Biochemist: The target is a YafO family toxin from a Providencia type II toxin-antitoxin system: MPIVTITPRYKDNGVYRKYAAKLSAALNGSSLSGYVGKFADFRNSAIARQSFIEKVHIKTPNEKPWDGETRQAVRVSDNFLVFCKHCMYANIQSLIIKRY

The starting antibody Fv is: VH: QVQLVQSGAEVKKPGASVKVSCKASGYTFTDDILHWVRQAPGQGLEWMGETTLVVGETTYNEKFKGKATMTRDTSTSTAYMELSSLRSEDTAVYYCTIDEGFDAALAYWGQGTLVTVSS VL: DIVMTQTPLSLSVTPGQPASISCRSSQSLLADFGNNLLEWYLQKPGQSPKLLIYKASNRFSGVPDRFSGSGSGTDFTLKISRVEAEDVGVYYCFQNLLDPFTFGQGTKLEIK

Here is the predicted structure of the unmutated complex.
């Protein structure tokens, strides 16, 4: 199971830490937060695939979380947590937020 | 509903160690974050660090690195903070508190544990 | 570190009158999703702190509507429209945007 880390730019950011805890629980199979959805890749970017860049659909704090009955595979959104999955690490790189 | 129950008050001599416990009842450890906060007598609140409850990863306020060690036991739903090399300025009430979701940061608080360090 | 500065540090209010507490942060508390990560806590005498307001303006469950929070960026205000005897205690603002997470110095509210 990958160890979740955060890129130095955001390592002290409280929001990123909350998402890191949620991503870690999802990746190690411990629990699935209502703020974490479907895992996806950047299918339109060969550079992202070669760099092991992935994303996961998320709910923002302004949104109602997915209820526990909603299967992860159908949890889609316009907001993402972007991470690099390399060896035994999942390194959170950024958020992609449609509205600020 | 959710209760955080902390271990009882401690009186210690300088140089000793103390381990404070924080047991959650009515609550199953999830992807939430447990924080430790201290309050010296007559003083304000100070954030010490946090532990992810399911994963057990800890981040310390730099001020308390080397002083505090934060752990948890998921099987007993209990978090721990150990303070080493105690000095008189470590006299304080120590709170555990849980950050649940994104809507409320520190929604659930323990009752506090007074640690007194005196010669 | 983000320094949180509260004013006033002490406040004495006649029951039924309004109260206002200011909190200023040394850096913007505006997060990526457009929320200000600023919270208000009340610590009544002899008790643990209790959450009042989160994300600058949202009342926590069970908090009376006489409490309101406002502000953005670096300037935030907690208002009590009509102070009651049970509102006595120390009020803290808190930022959870950047580690180390930090509290203001506290504002002690007393009844005249």
């Amino acid at each position: 199971m990958p160890i979740v880390t955060i890129t130095p730019r955001y390592k002290d950011n409280g929001v990123y830490r909350k998402y890191a805890a949620k991503l870690s629980a999802a990746l190690n199979g411990s629990s699935l937060s209502g703020y974490v959805g479907k895992f996806a890749d950047f299918r339109n970017s060969a550079i992202a695939r070669q760099s092991f860049i992935e994303k996961v659909h998320i709910k923002t704090p302004n949104e109602k979380p997915w209820d526990g009955e909603t299967r992860q595979a159908v949890r889609v959104s316009d907001n993402f947590l972007v991470f690099c999955k390399h060896c035994m690490y999942a390194n959170i790189q950024s958020l992609i937020i449609k509205r600020y | 509903q959710v209760q955080l129950v902390q271990s009882g008050a401690e009186v210690k001599k300088p140089g000793a160690s103390v381990k404070v416990s924080c047991k959650a009842s009515g609550y199953t450890f999830t992807d939430d974050i447990l924080h430790w906060v201290r309050q010296a007598p007559g003083q304000g609140l100070e954030w010490m660090g946090e532990t992810t409850l399911v994963v057990g990863e800890t981040t310390y306020n730099e001020k308390f690195k080397g002083k505090a060690t934060m752990t948890r036991d998921t099987s007993t739903s209990t978090a721990y903070m150990e303070l080493s090399s105690l000095r008189s300025e470590d006299t304080a009430v120590y709170y555990c508190t849980i950050d649940e979701g994104f809507d409320a940061a520190l929604a659930y608080w323990g009752q506090g544990t007074l640690v007194t360090v005196s010669s | 570190d983000i320094v949180m500065t509260q004013t006033p540090l002490s406040l004495s209010v006649t029951p039924g009158q309004p109260a206002s507490i200011s909190c200023r942060s040394s850096q913007s508390l505006l997060a990526d999703f457009g929320n200000n990560l600023l919270e208000w806590y009340l610590q009544k005498p002899g008790q643990s702190p209790k959450l009042l307001i989160y994300k600058a303006s949202n009342r926590f469950s069970g908090v009376p509507d006489r409490f309101s929070g406002s502000g953005s960026g670096t300037d935030f205000t907690l208002k009590i429209s009509r102070v009651e005897a049970e509102d006595v205690g120390v009020y803290y603002c808190f930022q959870n945007l950047l580690d180390p997470f930090t509290f203001g110095q506290g504002t002690k509210l007393e009844i005249k």

Where do they meet?

Structural biologist: Mainly along the target helix carrying R17, K18 and K22, which form salt bridges with acidic antibody residues, and at nearby loops. HC and LC mark the heavy and light chains, each numbered sequentially; unprefixed residues are the target's. All structures and outcomes here are predicted rather than measured.

Biochemist: Would dropping HC E57D + LC D99E mean missing a better binder?

Structural biologist: No, predicted binding declines. HC D57 stays peripheral, while LC E99 keeps the R17 salt bridge and the backbone hydrogen bond to D12. The contacts don't explain the decline.

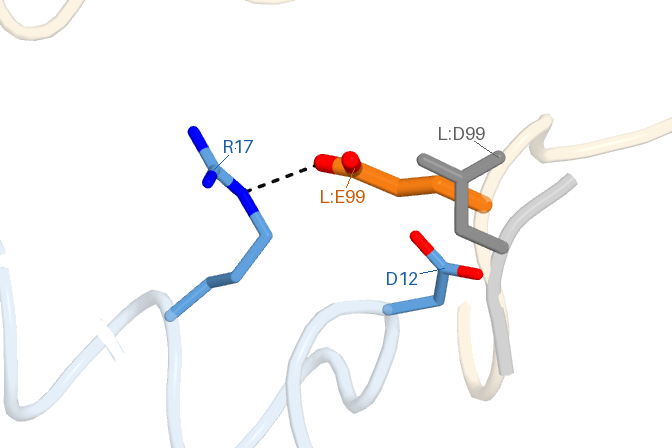
LC D99E beside D12 and R17, with the old side chain gray, the new one orange and target residues blue. Dashes in these pictures mark polar contacts in a single prediction; a bond that most other predictions lack is treated as absent in the text.

Biochemist: Good or bad for binding: LC K55T + LC F101H?

Structural biologist: Very bad, by prediction. In the baseline, LC K55 hydrogen-bonds to the P61 backbone and LC F101 rests against G14. Either change could matter, but the variant cannot be placed reliably.

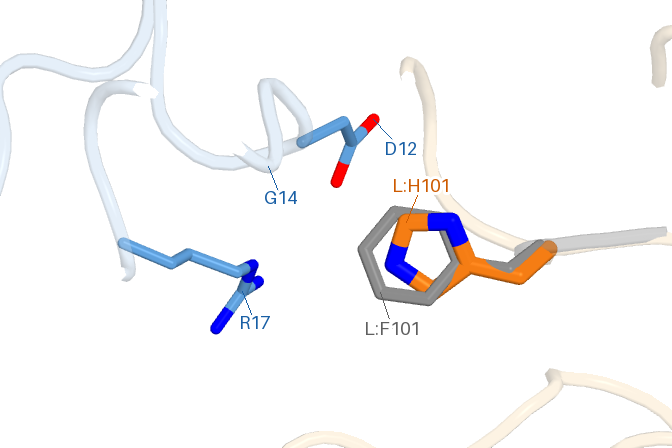
LC F101H with D12, G14 and R17.

Biochemist: What does HC D31Y + HC T59V + LC D99N do to affinity?

Structural biologist: Reduces it in the model. HC Y31 still touches K22 but loses that salt bridge and the S33 hydrogen bond. HC V59 stays against R17, while LC N99 loses its bridge there. Removing two acids probably suits this basic helix poorly.

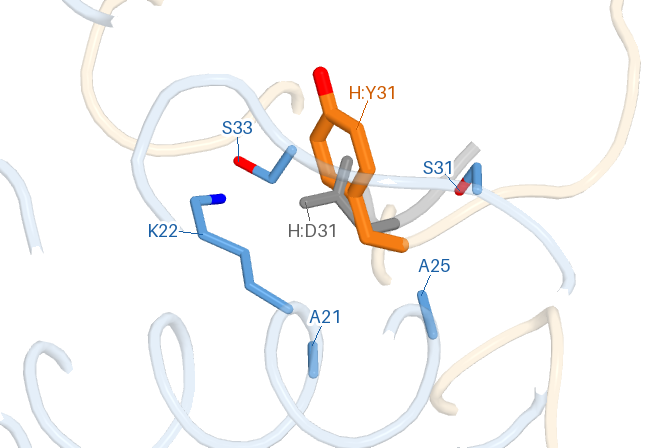
HC D31Y with K22 and S33.

Biochemist: Would I overlook a better binder by skipping HC D31E + HC E57D?

Structural biologist: No, predicted binding is about the same. HC E31 keeps the K22 salt bridge and hydrogen-bonds to S31 instead of S33; HC D57 only grazes V4. Either acid seems able to reach K22.

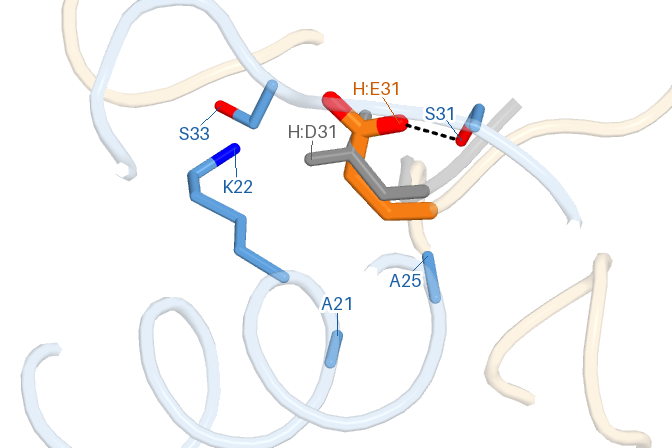
HC D31E with K22, S31 and S33.

Biochemist: Is HC T52Y + HC V55H + HC D99Y good or bad for binding?

Structural biologist: Bad, as computed. The original residues contact A21, S24 and K18, respectively. Losing the acid paired with K18 is a plausible cause, though no dependable structure confirms it.

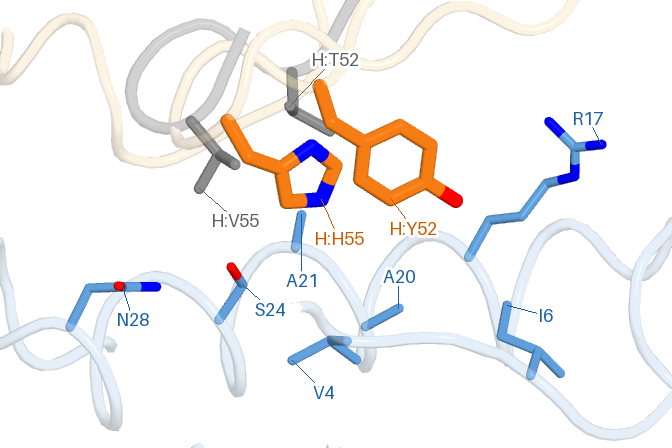
HC T52Y + HC V55H with A20, A21 and S24.

Biochemist: How does HC V54A + HC F102W + LC F101L affect affinity?

Structural biologist: Predicted affinity falls sharply. HC F102 normally nestles among K18, Y19, K22, Y35 and P61, where tryptophan may be too bulky. The other substitutions shrink side chains touching S30 and G14. The variant's own contacts are uncertain.

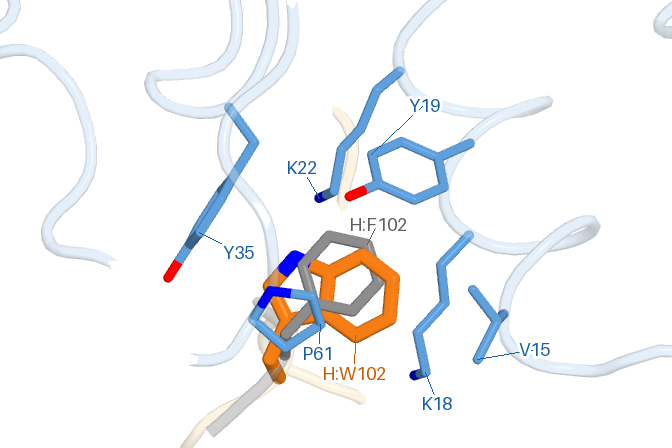
HC F102W with K18, Y19, K22, Y35 and P61.

Biochemist: Would dropping HC F102Y + LC L30P + LC D32Y cost me a better binder?

Structural biologist: No, expected binding is weaker. HC Y102 gains V15 but loses K22 and Y35. LC Y32 adds V15 packing and an N13 hydrogen bond, while LC position 30 remains off the interface. The hydroxyl on HC Y102 may fit poorly, or proline may distort its loop.

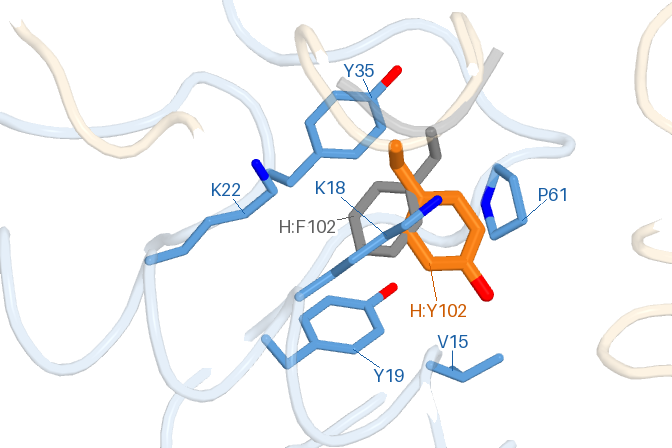
HC F102Y with V15, K22 and Y35.

Biochemist: Good or bad: HC E50W + LC L37Y + LC F101Q?

Structural biologist: Bad for predicted binding. HC W50 lies against R17 without the salt bridge, and LC Q101 gives up G14. LC Y37 reaches V15 more fully, apparently without compensating.

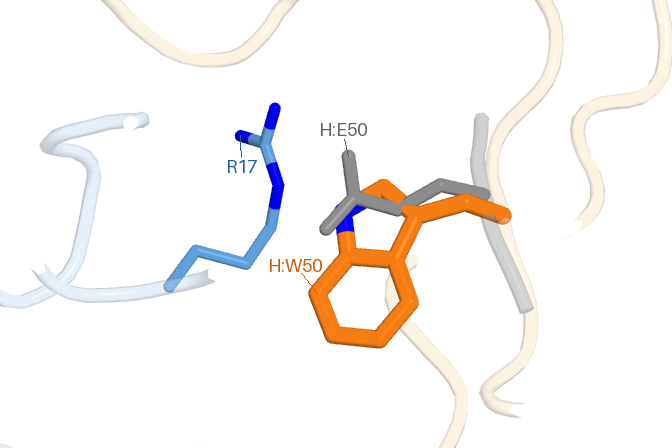
HC E50W with R17.

Biochemist: What happens to affinity with HC I33V + LC F33Y?

Structural biologist: It drops in the model. The shorter HC V33 loses its hold on K18 and A21, whereas LC Y33 keeps its contacts and adds T60. That points to the lost packing, without isolating it.

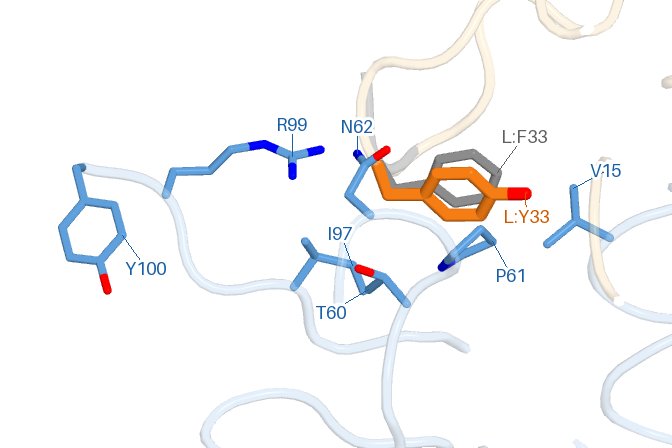
LC F33Y with V15, T60, P61 and N62.

Biochemist: I'm tempted to drop HC D103T + LC N35D. Would I miss a better binder?

Structural biologist: No, it is predicted to bind about the same. HC position 103 remains marginal near Y35, and LC D35 loses the N62 hydrogen bond, which seems dispensable here.

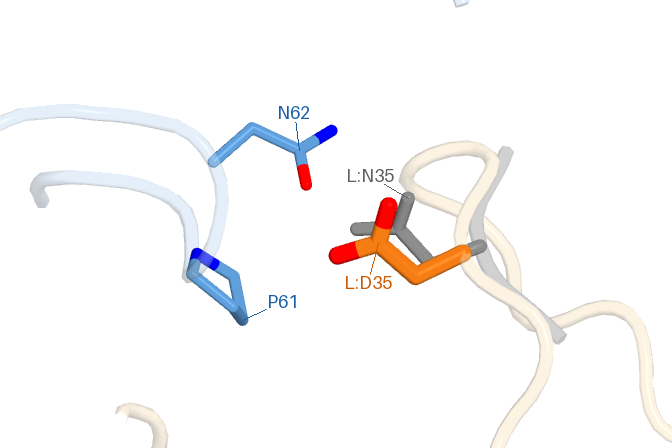
LC N35D with P61 and N62.

Biochemist: Good or bad for binding: HC E50W + HC T59V + LC N96Y?

Structural biologist: Very bad, as modelled. Both HC substitutions alter R17's partners, removing one acid, and LC Y96 may crowd G14 and K18, which asparagine only brushes. No reliable arrangement emerges to check this.

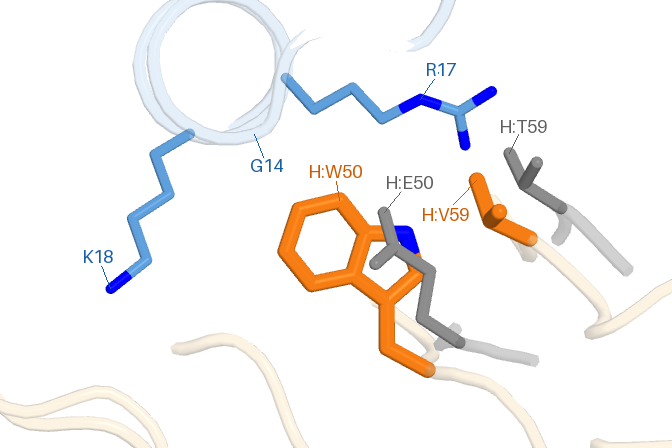
HC E50W + HC T59V with G14, R17 and K18.

Biochemist: What does HC F102K + LC L97Q do to affinity?

Structural biologist: Greatly reduces it, by prediction, and leaves the placement uncertain. Lysine replaces a well-packed ring with positive charge near K18 and K22, probably inviting repulsion. LC L97 bonds to G14 through its backbone, so that substitution is harder to interpret.

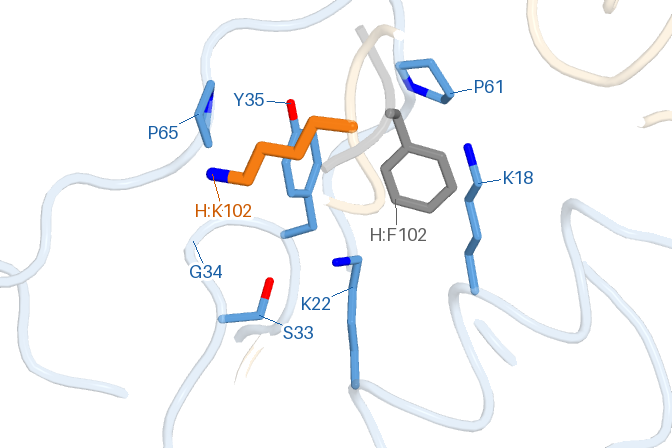
HC F102K laid onto the baseline's pose, with K18, K22, Y35 and P61.

Biochemist: Would leaving out LC G34E + LC F101H sacrifice a better binder?

Structural biologist: No, computed binding declines steeply, with no trustworthy pose. LC G34 has no lasting target contact, though its flexibility may matter. The more polar histidine may be a poor replacement for phenylalanine against G14.

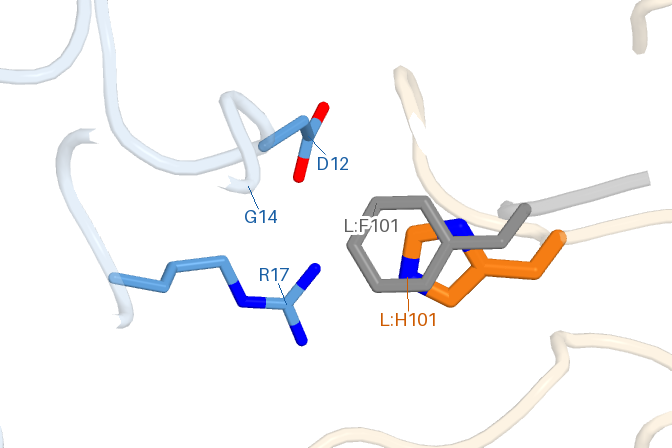
LC F101H with D12, G14 and R17.

Biochemist: Is HC V54I + HC F102P + LC G34D good or bad?

Structural biologist: Very bad for predicted binding. Proline removes the ring beside Y19 and Y35 and constrains the backbone. Enlarging S30's partner or replacing the glycine could also contribute; the new contacts are unresolved.

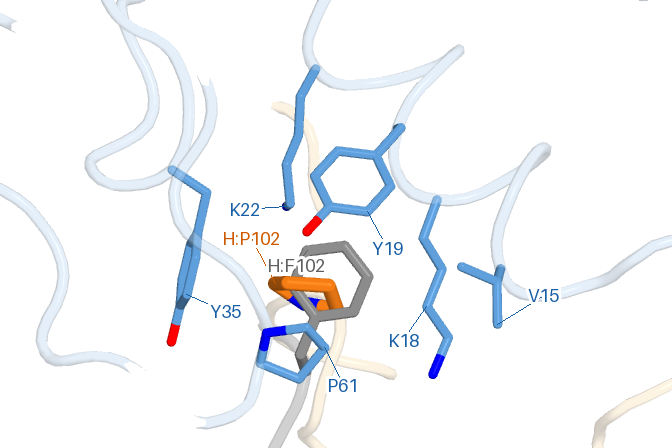
HC F102P with K18, Y19, Y35 and P61.

Biochemist: How does HC T52W + LC L37E affect affinity?

Structural biologist: It raises predicted affinity, making this the new baseline. HC T52 packs only against A21, while tryptophan covers V4, A20 and A21, a nonpolar patch suited to a broad ring. LC E37 settles against V15, and HC D103 gains a hydrogen bond to Y35. Either substitution could contribute.

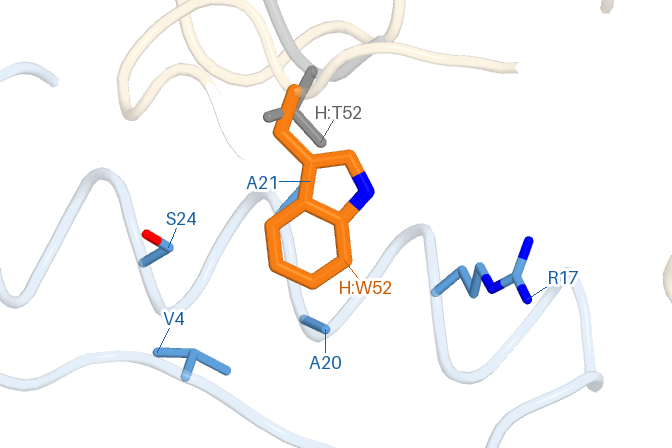
HC T52W with V4, A20 and A21.

Biochemist: On that baseline, would dropping HC T58P + HC L106A + LC A31D mean missing a better binder?

Structural biologist: Yes, keep it; predicted binding improves, and it becomes the baseline. LC D31 packs against V15, which alanine only grazes. Neither HC position steadily touches the target, so any effect may come through loop shape. Elsewhere, HC I33 gains R17, HC F102 gains V15, and the HC V55 backbone bonds to S24. LC E37 leaves V15, however, and hydrogen bonds from HC G101 to K18 and LC K55 to P61 disappear.

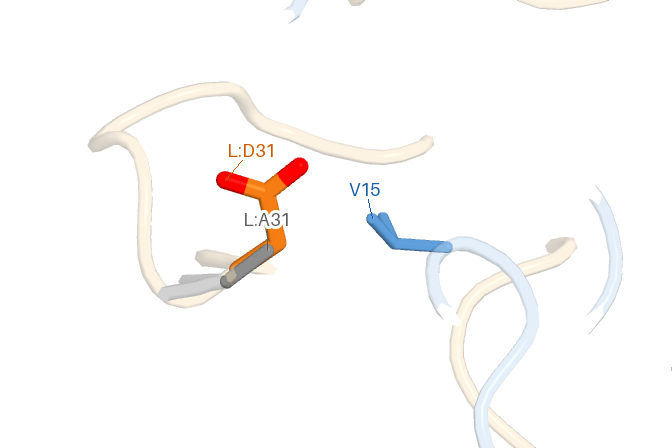
LC A31D with V15.

Biochemist: Which design is best overall?

Structural biologist: The one carrying HC T52W + HC T58P + HC L106A + LC A31D + LC L37E. It is predicted to bind far better than the start, with moderate confidence in its interface. Its sequence is: VH: QVQLVQSGAEVKKPGASVKVSCKASGYTFTDDILHWVRQAPGQGLEWMGETWLVVGEPTYNEKFKGKATMTRDTSTSTAYMELSSLRSEDTAVYYCTIDEGFDAAAAYWGQGTLVTVSS VL: DIVMTQTPLSLSVTPGQPASISCRSSQSLLDDFGNNELEWYLQKPGQSPKLLIYKASNRFSGVPDRFSGSGSGTDFTLKISRVEAEDVGVYYCFQNLLDPFTFGQGTKLEIK

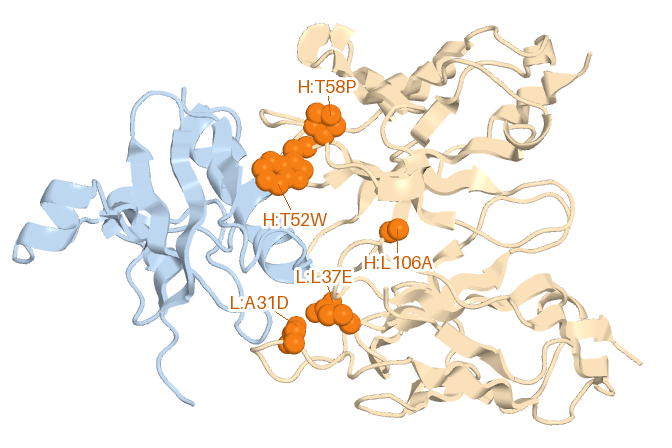
The final complex, with the target pale blue, the binder pale orange and side chains that differ from the start as orange spheres.

Biochemist: What does this target want from a binder?

Structural biologist: The predictions favor acids facing its basic helix: aspartate or glutamate at HC position 31 for K22, and HC E50 and LC D99 for R17. HC D99, initially paired with K18, also seems worth keeping.

They also favor nonpolar packing: HC F102 between the helix, Y35 and P61; HC W52 over V4, A20 and A21; HC I33 along the helix; LC F33 against V15 and P61; and LC F101 against G14.

Avoid neutralizing those acids, shortening HC I33, or replacing HC F102 or LC F101, even with other rings. Every variant doing so fares worse in the predictions, although each carries several substitutions, so individual preferences remain inferences.